Designing a minibinder against an LPS-assembly lipoprotein

A tyrosine stood on one strand of the target, near a histidine and an arginine, offering a binder both an aromatic ring to lean on and a hydroxyl to hydrogen-bond with. The target was an LPS-assembly lipoprotein from an unclassified Pseudoxanthomonas, and the binder was an 82-residue helical miniprotein. Every structure here was predicted, and every verdict on binding was computed from those structures, with nothing measured.

The target sequence: MRAGWGALAVGLLATSLGGCAMKVNRVQMDASRLAGKVDRRVACAYRQGEVVDARPSTGRAGGLGKHLFLVDDASVIVRERMTAFGIAPQGEGDEVDVRILHMYMAQNLGTKVPVVVLSATVGTQPAFTLRSQKASMNWNGSEDEAYEGYARALDDAMTQLVMRLDAGCRTT

The starting binder: SEEEEKFVKAQMAVSKLIEKLMKEGTKEAKKKAQELSEAQQKLREEGKVDELKKALKKAGGFSDDEIDAIADAMAAIWKKYN

This is the structural model for those sequences.
């Protein structure tokens, strides 16, 4: 494969046309609408602290091919999912702070994989990272399927968080 | 934006290369595709642009100048807000 790939990446952008193939997908979803049952809830009392969108590029959630994705209000979505998994917005128990580090779509070898990476801090303990496992999909180009992918990745990360919280459940 | 268009073209070029390598299907081609996929994730999460350049060079098909253009375009959009 000679220079043809590079010519597409470098040479055609400025002169081809102002309406090139790029498509921005604004994934504006209510997590409760697309999320199914929550299979796991915390065993002990925990409460939400800060939930901060710490992505390097505010709103951006990666891309596939010609597509760019935006997920706005990610901290709101994360709070809603924390609540669904039993981490109460207020109340008793250790505070759980969450930072949203990354959201993107990976092209795996045969599939598309939505990825959510969070950092969590429980009380005064050191922060730990939660990275969603593979949630393979053969994305059909729709915003709804993209949202479902991010939602599954987020719930996977939330499940990991609950497992860590359950392991610490006997602190009182 | 012009930066976003450069990113999209770079992303498409890498995606097409991965698809081509998987279609070739040899053990070596699949390894190169895996390294490209992992290098993109490391760039996105850790900013490791040089690892993507190395993976592109190993995969073949682009000149050194094209590799720099692809990898730098992909890195620029993620670093813009850090």

That tyrosine was the target's Tyr104. In the starting model, the binder's second helix met it with Arg44 and Glu45, and Glu45 also formed a salt bridge with target Arg131. The binder's first helix lay across target Met22 and the stretch from Gly63 to Leu68, while its tail reached target Arg60. Each variant was made from the best design so far, called the reference, and compared with it. All edits were to the binder.

The first variant changed glutamate 4 to leucine, lysine 9 to arginine and glycine 61 to alanine, and predicted binding was far weaker. Binder Glu4, in the first helix, had paired with target Arg60, a salt bridge that leucine cannot make. The other two positions had made little or no contact. The variant could not be placed reliably, so blaming the lost charge was only an inference.

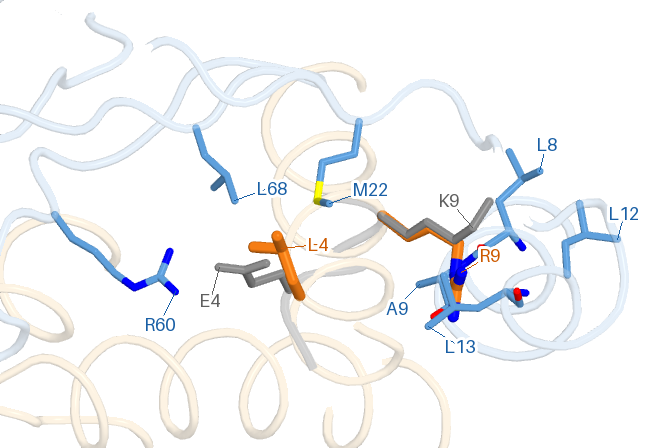
Glutamate 4 to leucine and lysine 9 to arginine, overlaid on the reference pose near target Met22, Arg60 and Leu68, with old side chains gray, new ones orange and target residues blue. Here and below, any dashes link polar atoms that lie close in one sampled model; a bond that most other predictions lack is treated as absent in the text.

Glutamate 5 to lysine, valine 8 to glutamate and glutamate 45 to lysine were together expected to reduce affinity sharply. No trustworthy pose emerged. Binder Val8 had nestled against target Met22, Lys66 and Leu68, largely greasy surroundings for a carboxylate, and a lysine at binder position 45 would face the like charge of target Arg131. Either could have been costly.

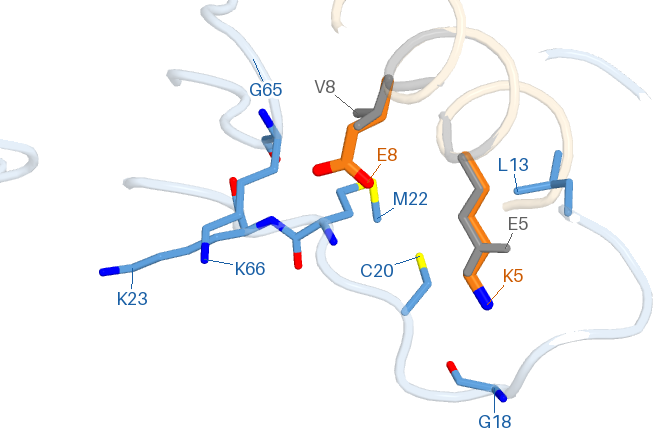
Valine 8 to glutamate and glutamate 5 to lysine, overlaid on the reference pose near target Met22, Gly65 and Lys66.

Next came glutamate 2 to lysine, arginine 44 to tyrosine and isoleucine 77 to leucine, predicted to stabilize the complex greatly. The pose shifted. Binder Tyr44 still rested on target Tyr104, but a hydrogen bond from its backbone to target His102 replaced the arginine's bond to target Met105. In the tail, Leu77 kept the contact with target Arg60 and added a backbone hydrogen bond to target Ser57, while binder Lys80 settled on target Pro56. Position 2 made no steady contact. Aromatic packing and a better-seated tail were both plausible causes, and all three edits entered the new reference.

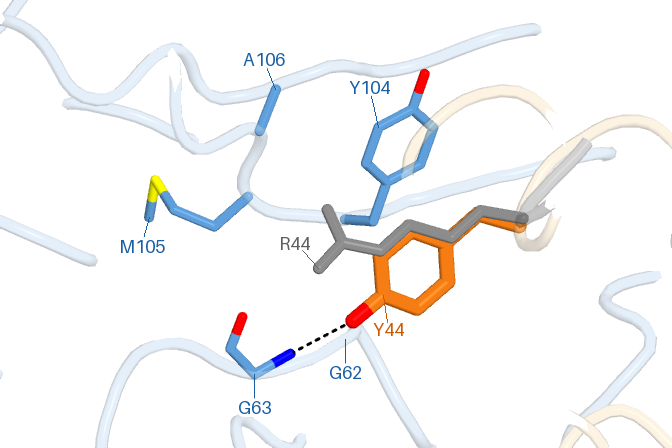
Arginine 44 to tyrosine, with target Tyr104, Met105 and Ala106.

A variant with tyrosine 44 to glutamate, glutamate 66 to valine and alanine 69 to valine was expected to be a weaker binder. Binder Glu44 still touched target Tyr104 but lacked the bond to His102. The valines, in the fourth helix, found target Ala9 and Leu13, yet binder Glu4 lost its salt bridge and the tail let go of target Ser57. The new hydrophobic contacts apparently did not make up for these losses.

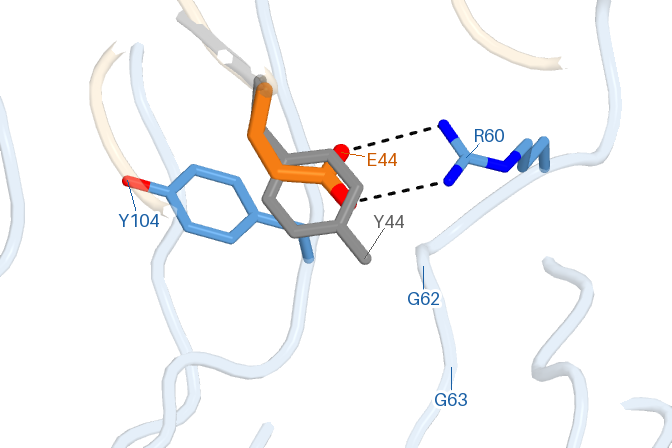
Tyrosine 44 to glutamate, with target Gly62, Gly63 and Tyr104.

Four edits in the first helix, glutamate 5 to arginine, phenylalanine 7 to isoleucine, lysine 9 to glutamine and methionine 12 to alanine, were predicted to be strongly deleterious. The smaller side chains at binder positions 7 and 12 only grazed target Leu68 and Gly65, where their predecessors had packed. Binder Arg5 and Gln9 reached target Leu17, but the pose moved and Leu77 lost its bond to target Ser57. This face of the helix seemed to need its bulk.

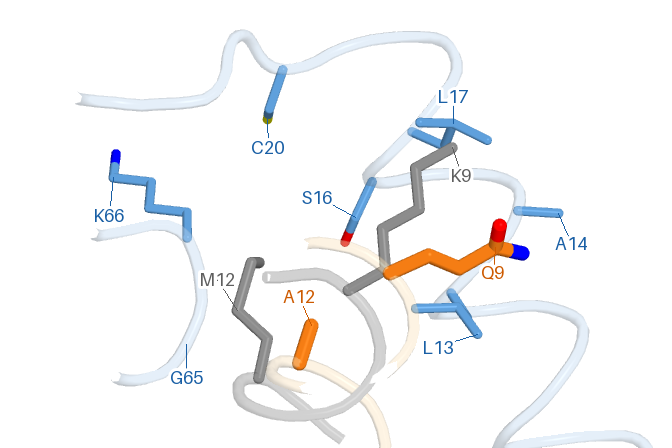
Lysine 9 to glutamine and methionine 12 to alanine, with target Leu13, Leu17 and Gly65.

With methionine 12 to serine, isoleucine 70 to proline and lysine 80 to methionine, predicted binding was weaker. Binder Ser12 no longer reached target Gly65, and proline may have strained the fourth helix. The tail rearranged: Met80 bonded through its backbone to target Ser57, giving up the lysine's contacts with target Ala54 and Pro56, and binder Leu77 left both Ser57 and Arg60 of the target.

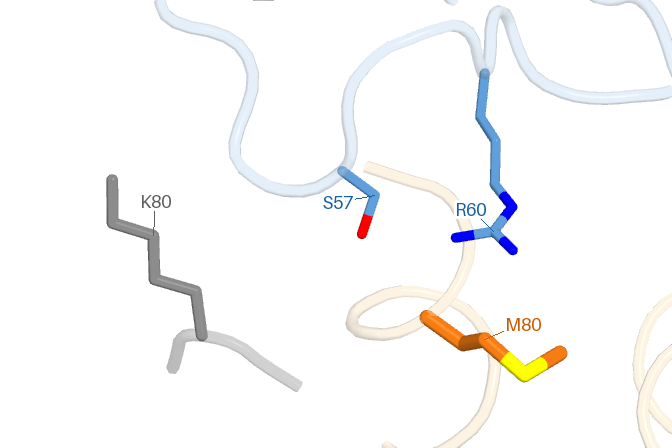
Lysine 80 to methionine beside target Ser57 and Arg60, with the old binder overlaid on the new pose.

Combining glutamine 11 to methionine, methionine 12 to lysine, leucine 77 to tyrosine and lysine 80 to methionine was predicted to destabilize the complex severely. The prediction settled on no dependable arrangement. Binder Gln11 had hydrogen-bonded to the backbone of target Gly65, a job that suits an amide far better than a thioether, but all four edits altered contact residues and none could be singled out.

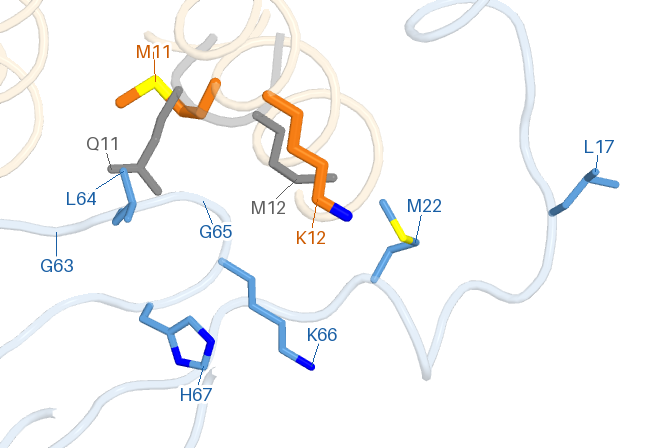
Methionine 12 to lysine and glutamine 11 to methionine, with target Met22, Leu64 and Gly65.

Methionine 22 to arginine, glutamate 45 to arginine and lysine 80 to tyrosine gave what was expected to be a much weaker binder. Its placement was uncertain, leaving only the old contacts to reason from. Binder Met22 had covered target Leu109, an unwelcoming partner for a charge, and Glu45 had engaged target His102, Tyr104 and Arg131 at once. An arginine there would turn the salt bridge into repulsion.

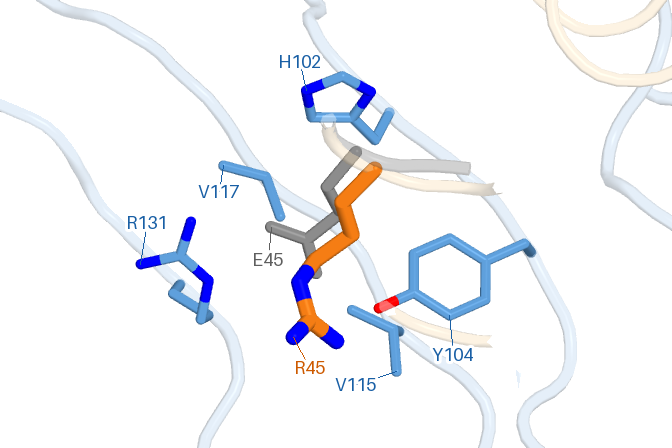
Glutamate 45 to arginine, overlaid on the reference pose near target His102, Tyr104 and Arg131.

Lysine 6 to alanine, glutamine 41 to threonine, aspartate 65 to lysine and lysine 79 to glutamate were expected to enhance affinity. In the tail, Lys79 had only brushed target Pro56. In the shifted pose, Glu79 made a backbone-to-backbone hydrogen bond with that proline and bonded to both the backbone and the side chain of target Thr58, as suits a good acceptor. Binder Thr41 gave up most of the glutamine's packing on target Tyr104 and Ala106, and positions 6 and 65 had no steady partner. Glu79 was thus the likeliest contributor, and the whole set was carried forward.

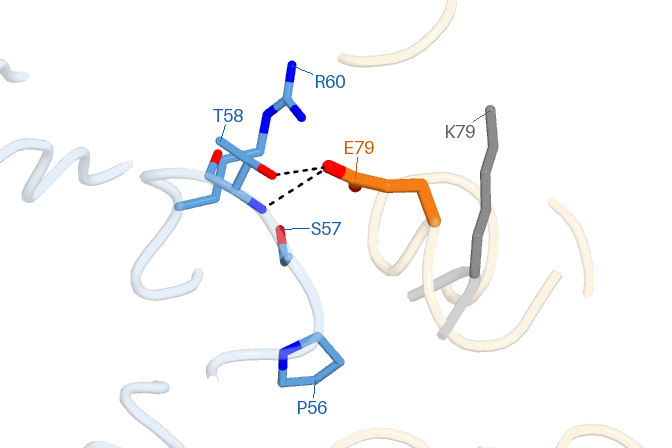
Lysine 79 to glutamate, with target Pro56, Ser57, Thr58 and Arg60.

Threonine 41 to proline and glutamate 66 to asparagine followed, and the pair was predicted to be beneficial. The edited residues did little to explain it: binder Pro41 hardly touched target Tyr104, and Asn66 lost the glutamate's contact with target Val10. Nearby, binder Ser37 switched its hydrogen bond from target Gln107 to Asn108, Gln40 bonded to the backbone of target Gln107, and Ser15 packed against that glutamine instead of bonding to it. Proline may have adjusted the second helix. This variant became the reference.

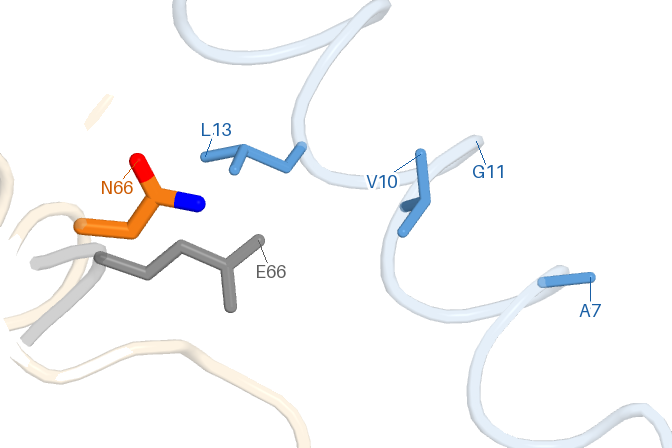
Glutamate 66 to asparagine, with target Ala7, Val10 and Leu13.

For lysine 20 to proline with alanine 33 to valine, predicted binding was much weaker. Binder Val33 packed more fully on target Leu109, but Pro20 abandoned target Trp5, against which the lysine's long chain had lain. Proline could also have distorted the first helix. The pose shifted, and the bond between binder Leu77 and target Ser57 disappeared.

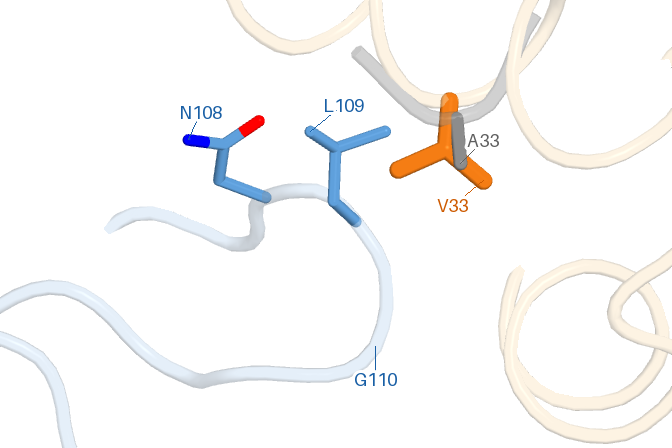
Alanine 33 to valine beside target Asn108 and Leu109, with the old binder overlaid on the new pose.

Lysine 20 to serine and tyrosine 44 to asparagine were predicted to be highly deleterious. Both put a short polar side chain where a larger one had lain against a target ring, Trp5 for the lysine and Tyr104 for the tyrosine. Lost packing was a reasonable guess, though no reliable model of the complex was available to check it.

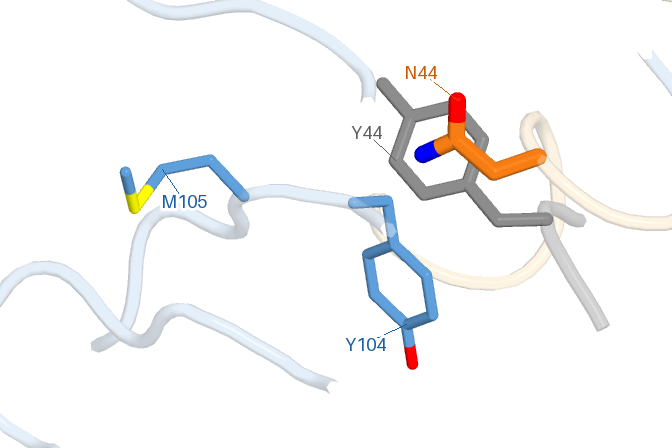
Tyrosine 44 to asparagine, overlaid on the reference pose near target Tyr104 and Met105.

Another variant carried lysine 9 to arginine, lysine 16 to methionine, glutamate 45 to arginine and tyrosine 81 to histidine, and was expected to reduce affinity greatly. Binder Arg9 gained hydrogen bonds to the backbone of target Ser16 and Cys20, and Met16 packed on target Leu8 and Leu12. However, binder Arg45, while keeping its contacts with target His102 and Tyr104, now sat close to the positive Arg131, and binder His81 had a looser hold on target Pro56. Repulsion probably helped outweigh the gains.

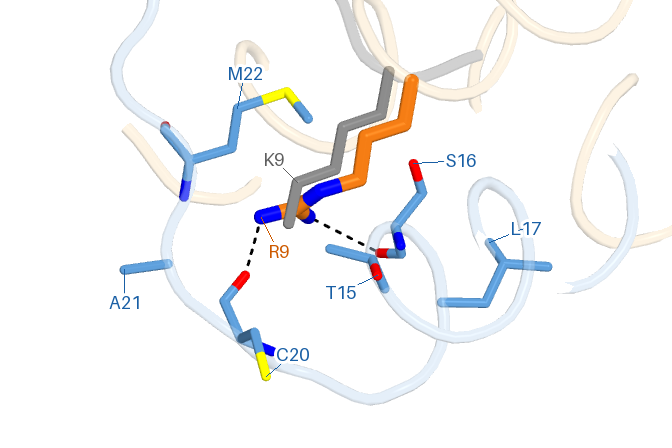
Lysine 9 to arginine, with target Ser16, Leu17, Cys20 and Met22.

Lysine 9 to glutamate, methionine 22 to phenylalanine and leucine 77 to tyrosine were predicted to destabilize the complex markedly. Binder Lys9 had stretched across target Ser16, Leu17 and Met22, whereas the shorter glutamate merely skimmed target Leu13. Binder Phe22 still met target Leu109. Tyr77, perhaps too bulky for the leucine's place, lost the bond to target Ser57 and most of the contact with Arg60 as the pose moved.

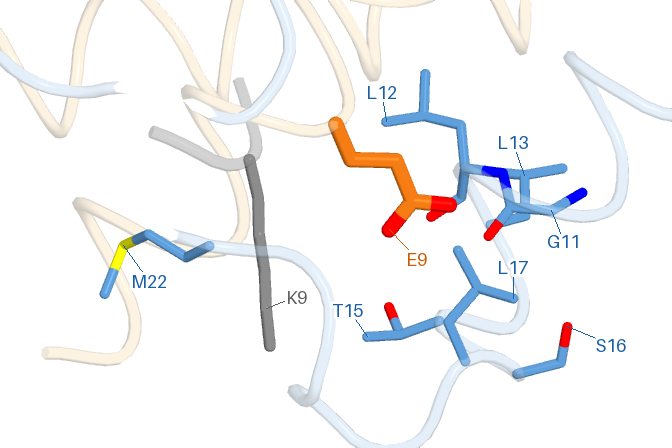
Lysine 9 to glutamate, with target Leu13, Ser16, Leu17 and Met22.

The variant with lysine 16 to glutamate, lysine 20 to glycine, tyrosine 44 to leucine and leucine 77 to valine was expected to be a far weaker binder. It had no convincing bound position. The edits at binder positions 20, 44 and 77 trimmed side chains that had packed on target Trp5, Tyr104 and Arg60, respectively, so the damage may have been spread across the interface.

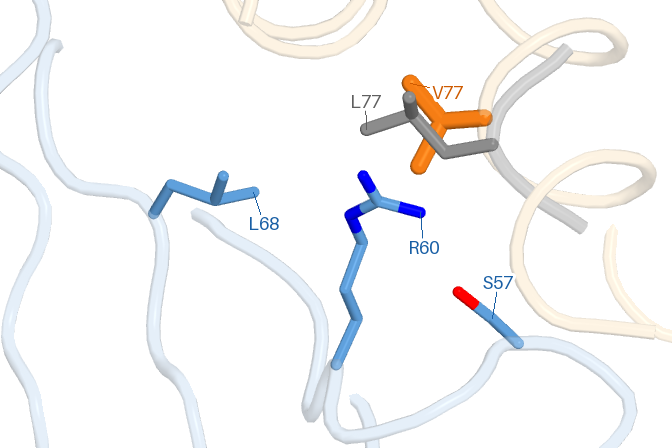
Leucine 77 to valine, overlaid on the reference pose near target Ser57, Arg60 and Leu68.

Predicted binding was far weaker with phenylalanine 7 to tyrosine, glutamate 45 to glutamine and leucine 77 to tyrosine. Binder Tyr7 retained the contact with target Leu68. Gln45 stayed against target Tyr104 but lost the hydrogen bond to it, the contact with His102 and the salt bridge to Arg131, suggesting that glutamate's shape was not enough without its charge. Binder Tyr77 again lacked the bond to target Ser57, so the tail may have shared the blame.

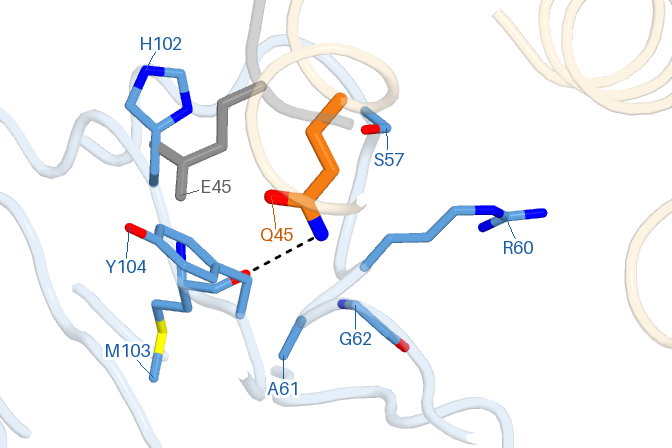
Glutamate 45 to glutamine near target His102, Met103 and Tyr104, with the old binder overlaid on the new pose.

Glutamate 5 to methionine with alanine 6 to histidine was predicted to be neutral. Binder Met5 lightly touched target Met22 and Val24, where the glutamate had packed on Val24, and His6 found no lasting partner. These positions appeared tolerant, and the reference stayed as it was.

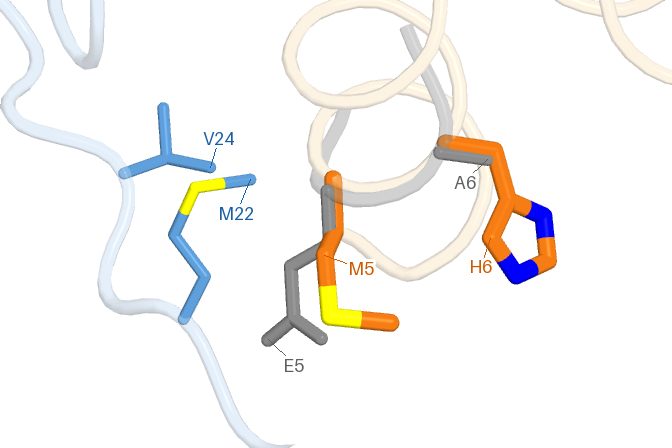
Glutamate 5 to methionine and alanine 6 to histidine, with target Met22 and Val24.

The best design overall was therefore the one completed by threonine 41 to proline and glutamate 66 to asparagine. It also carried Lys2, Ala6, Tyr44, Lys65, Leu77 and Glu79. Its interface was modelled with confidence, and its predicted binding was far stronger than that of the starting binder.

Its sequence: SKEEEAFVKAQMAVSKLIEKLMKEGTKEAKKKAQELSEAQPKLYEEGKVDELKKALKKAGGFSDKNIDAIADAMAALWEKYN

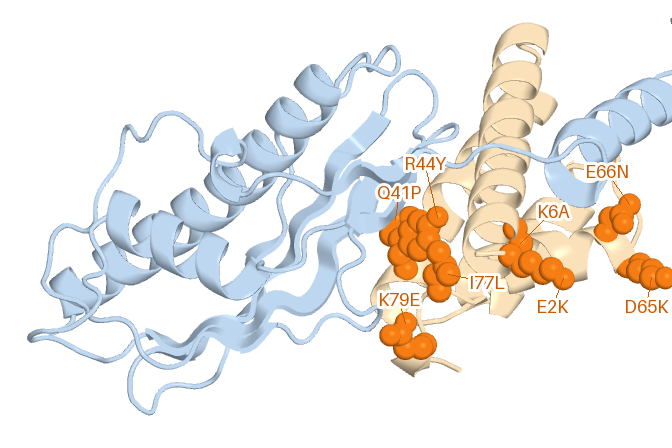
The final complex, with the target pale blue, the binder pale orange and side chains that differ from the start shown as orange spheres.

Although edits always came in groups, the predictions favored a consistent pattern. Against target His102, Tyr104 and Arg131, they favored tyrosine at binder position 44 and glutamate at 45. In the first helix, they favored glutamate at 4 for target Arg26 and Arg60, glutamine at 11 for the backbone of target Gly65, and hydrophobic side chains at 7, 8, 12 and 22 to cover target Leu68, Met22 and Leu109. Lysines at binder positions 9 and 20 contributed packing, on target Leu17 and Trp5 respectively. Along target Pro56 to Arg60, the preferred tail had leucine at 77, glutamate at 79 and lysine at 80, held largely by backbone hydrogen bonds. The predictions disfavored variants that removed or reversed the charge at binder position 45, shrank the side chains at 12, 20 or 44, or put tyrosine or valine at 77, even when they gained contacts elsewhere.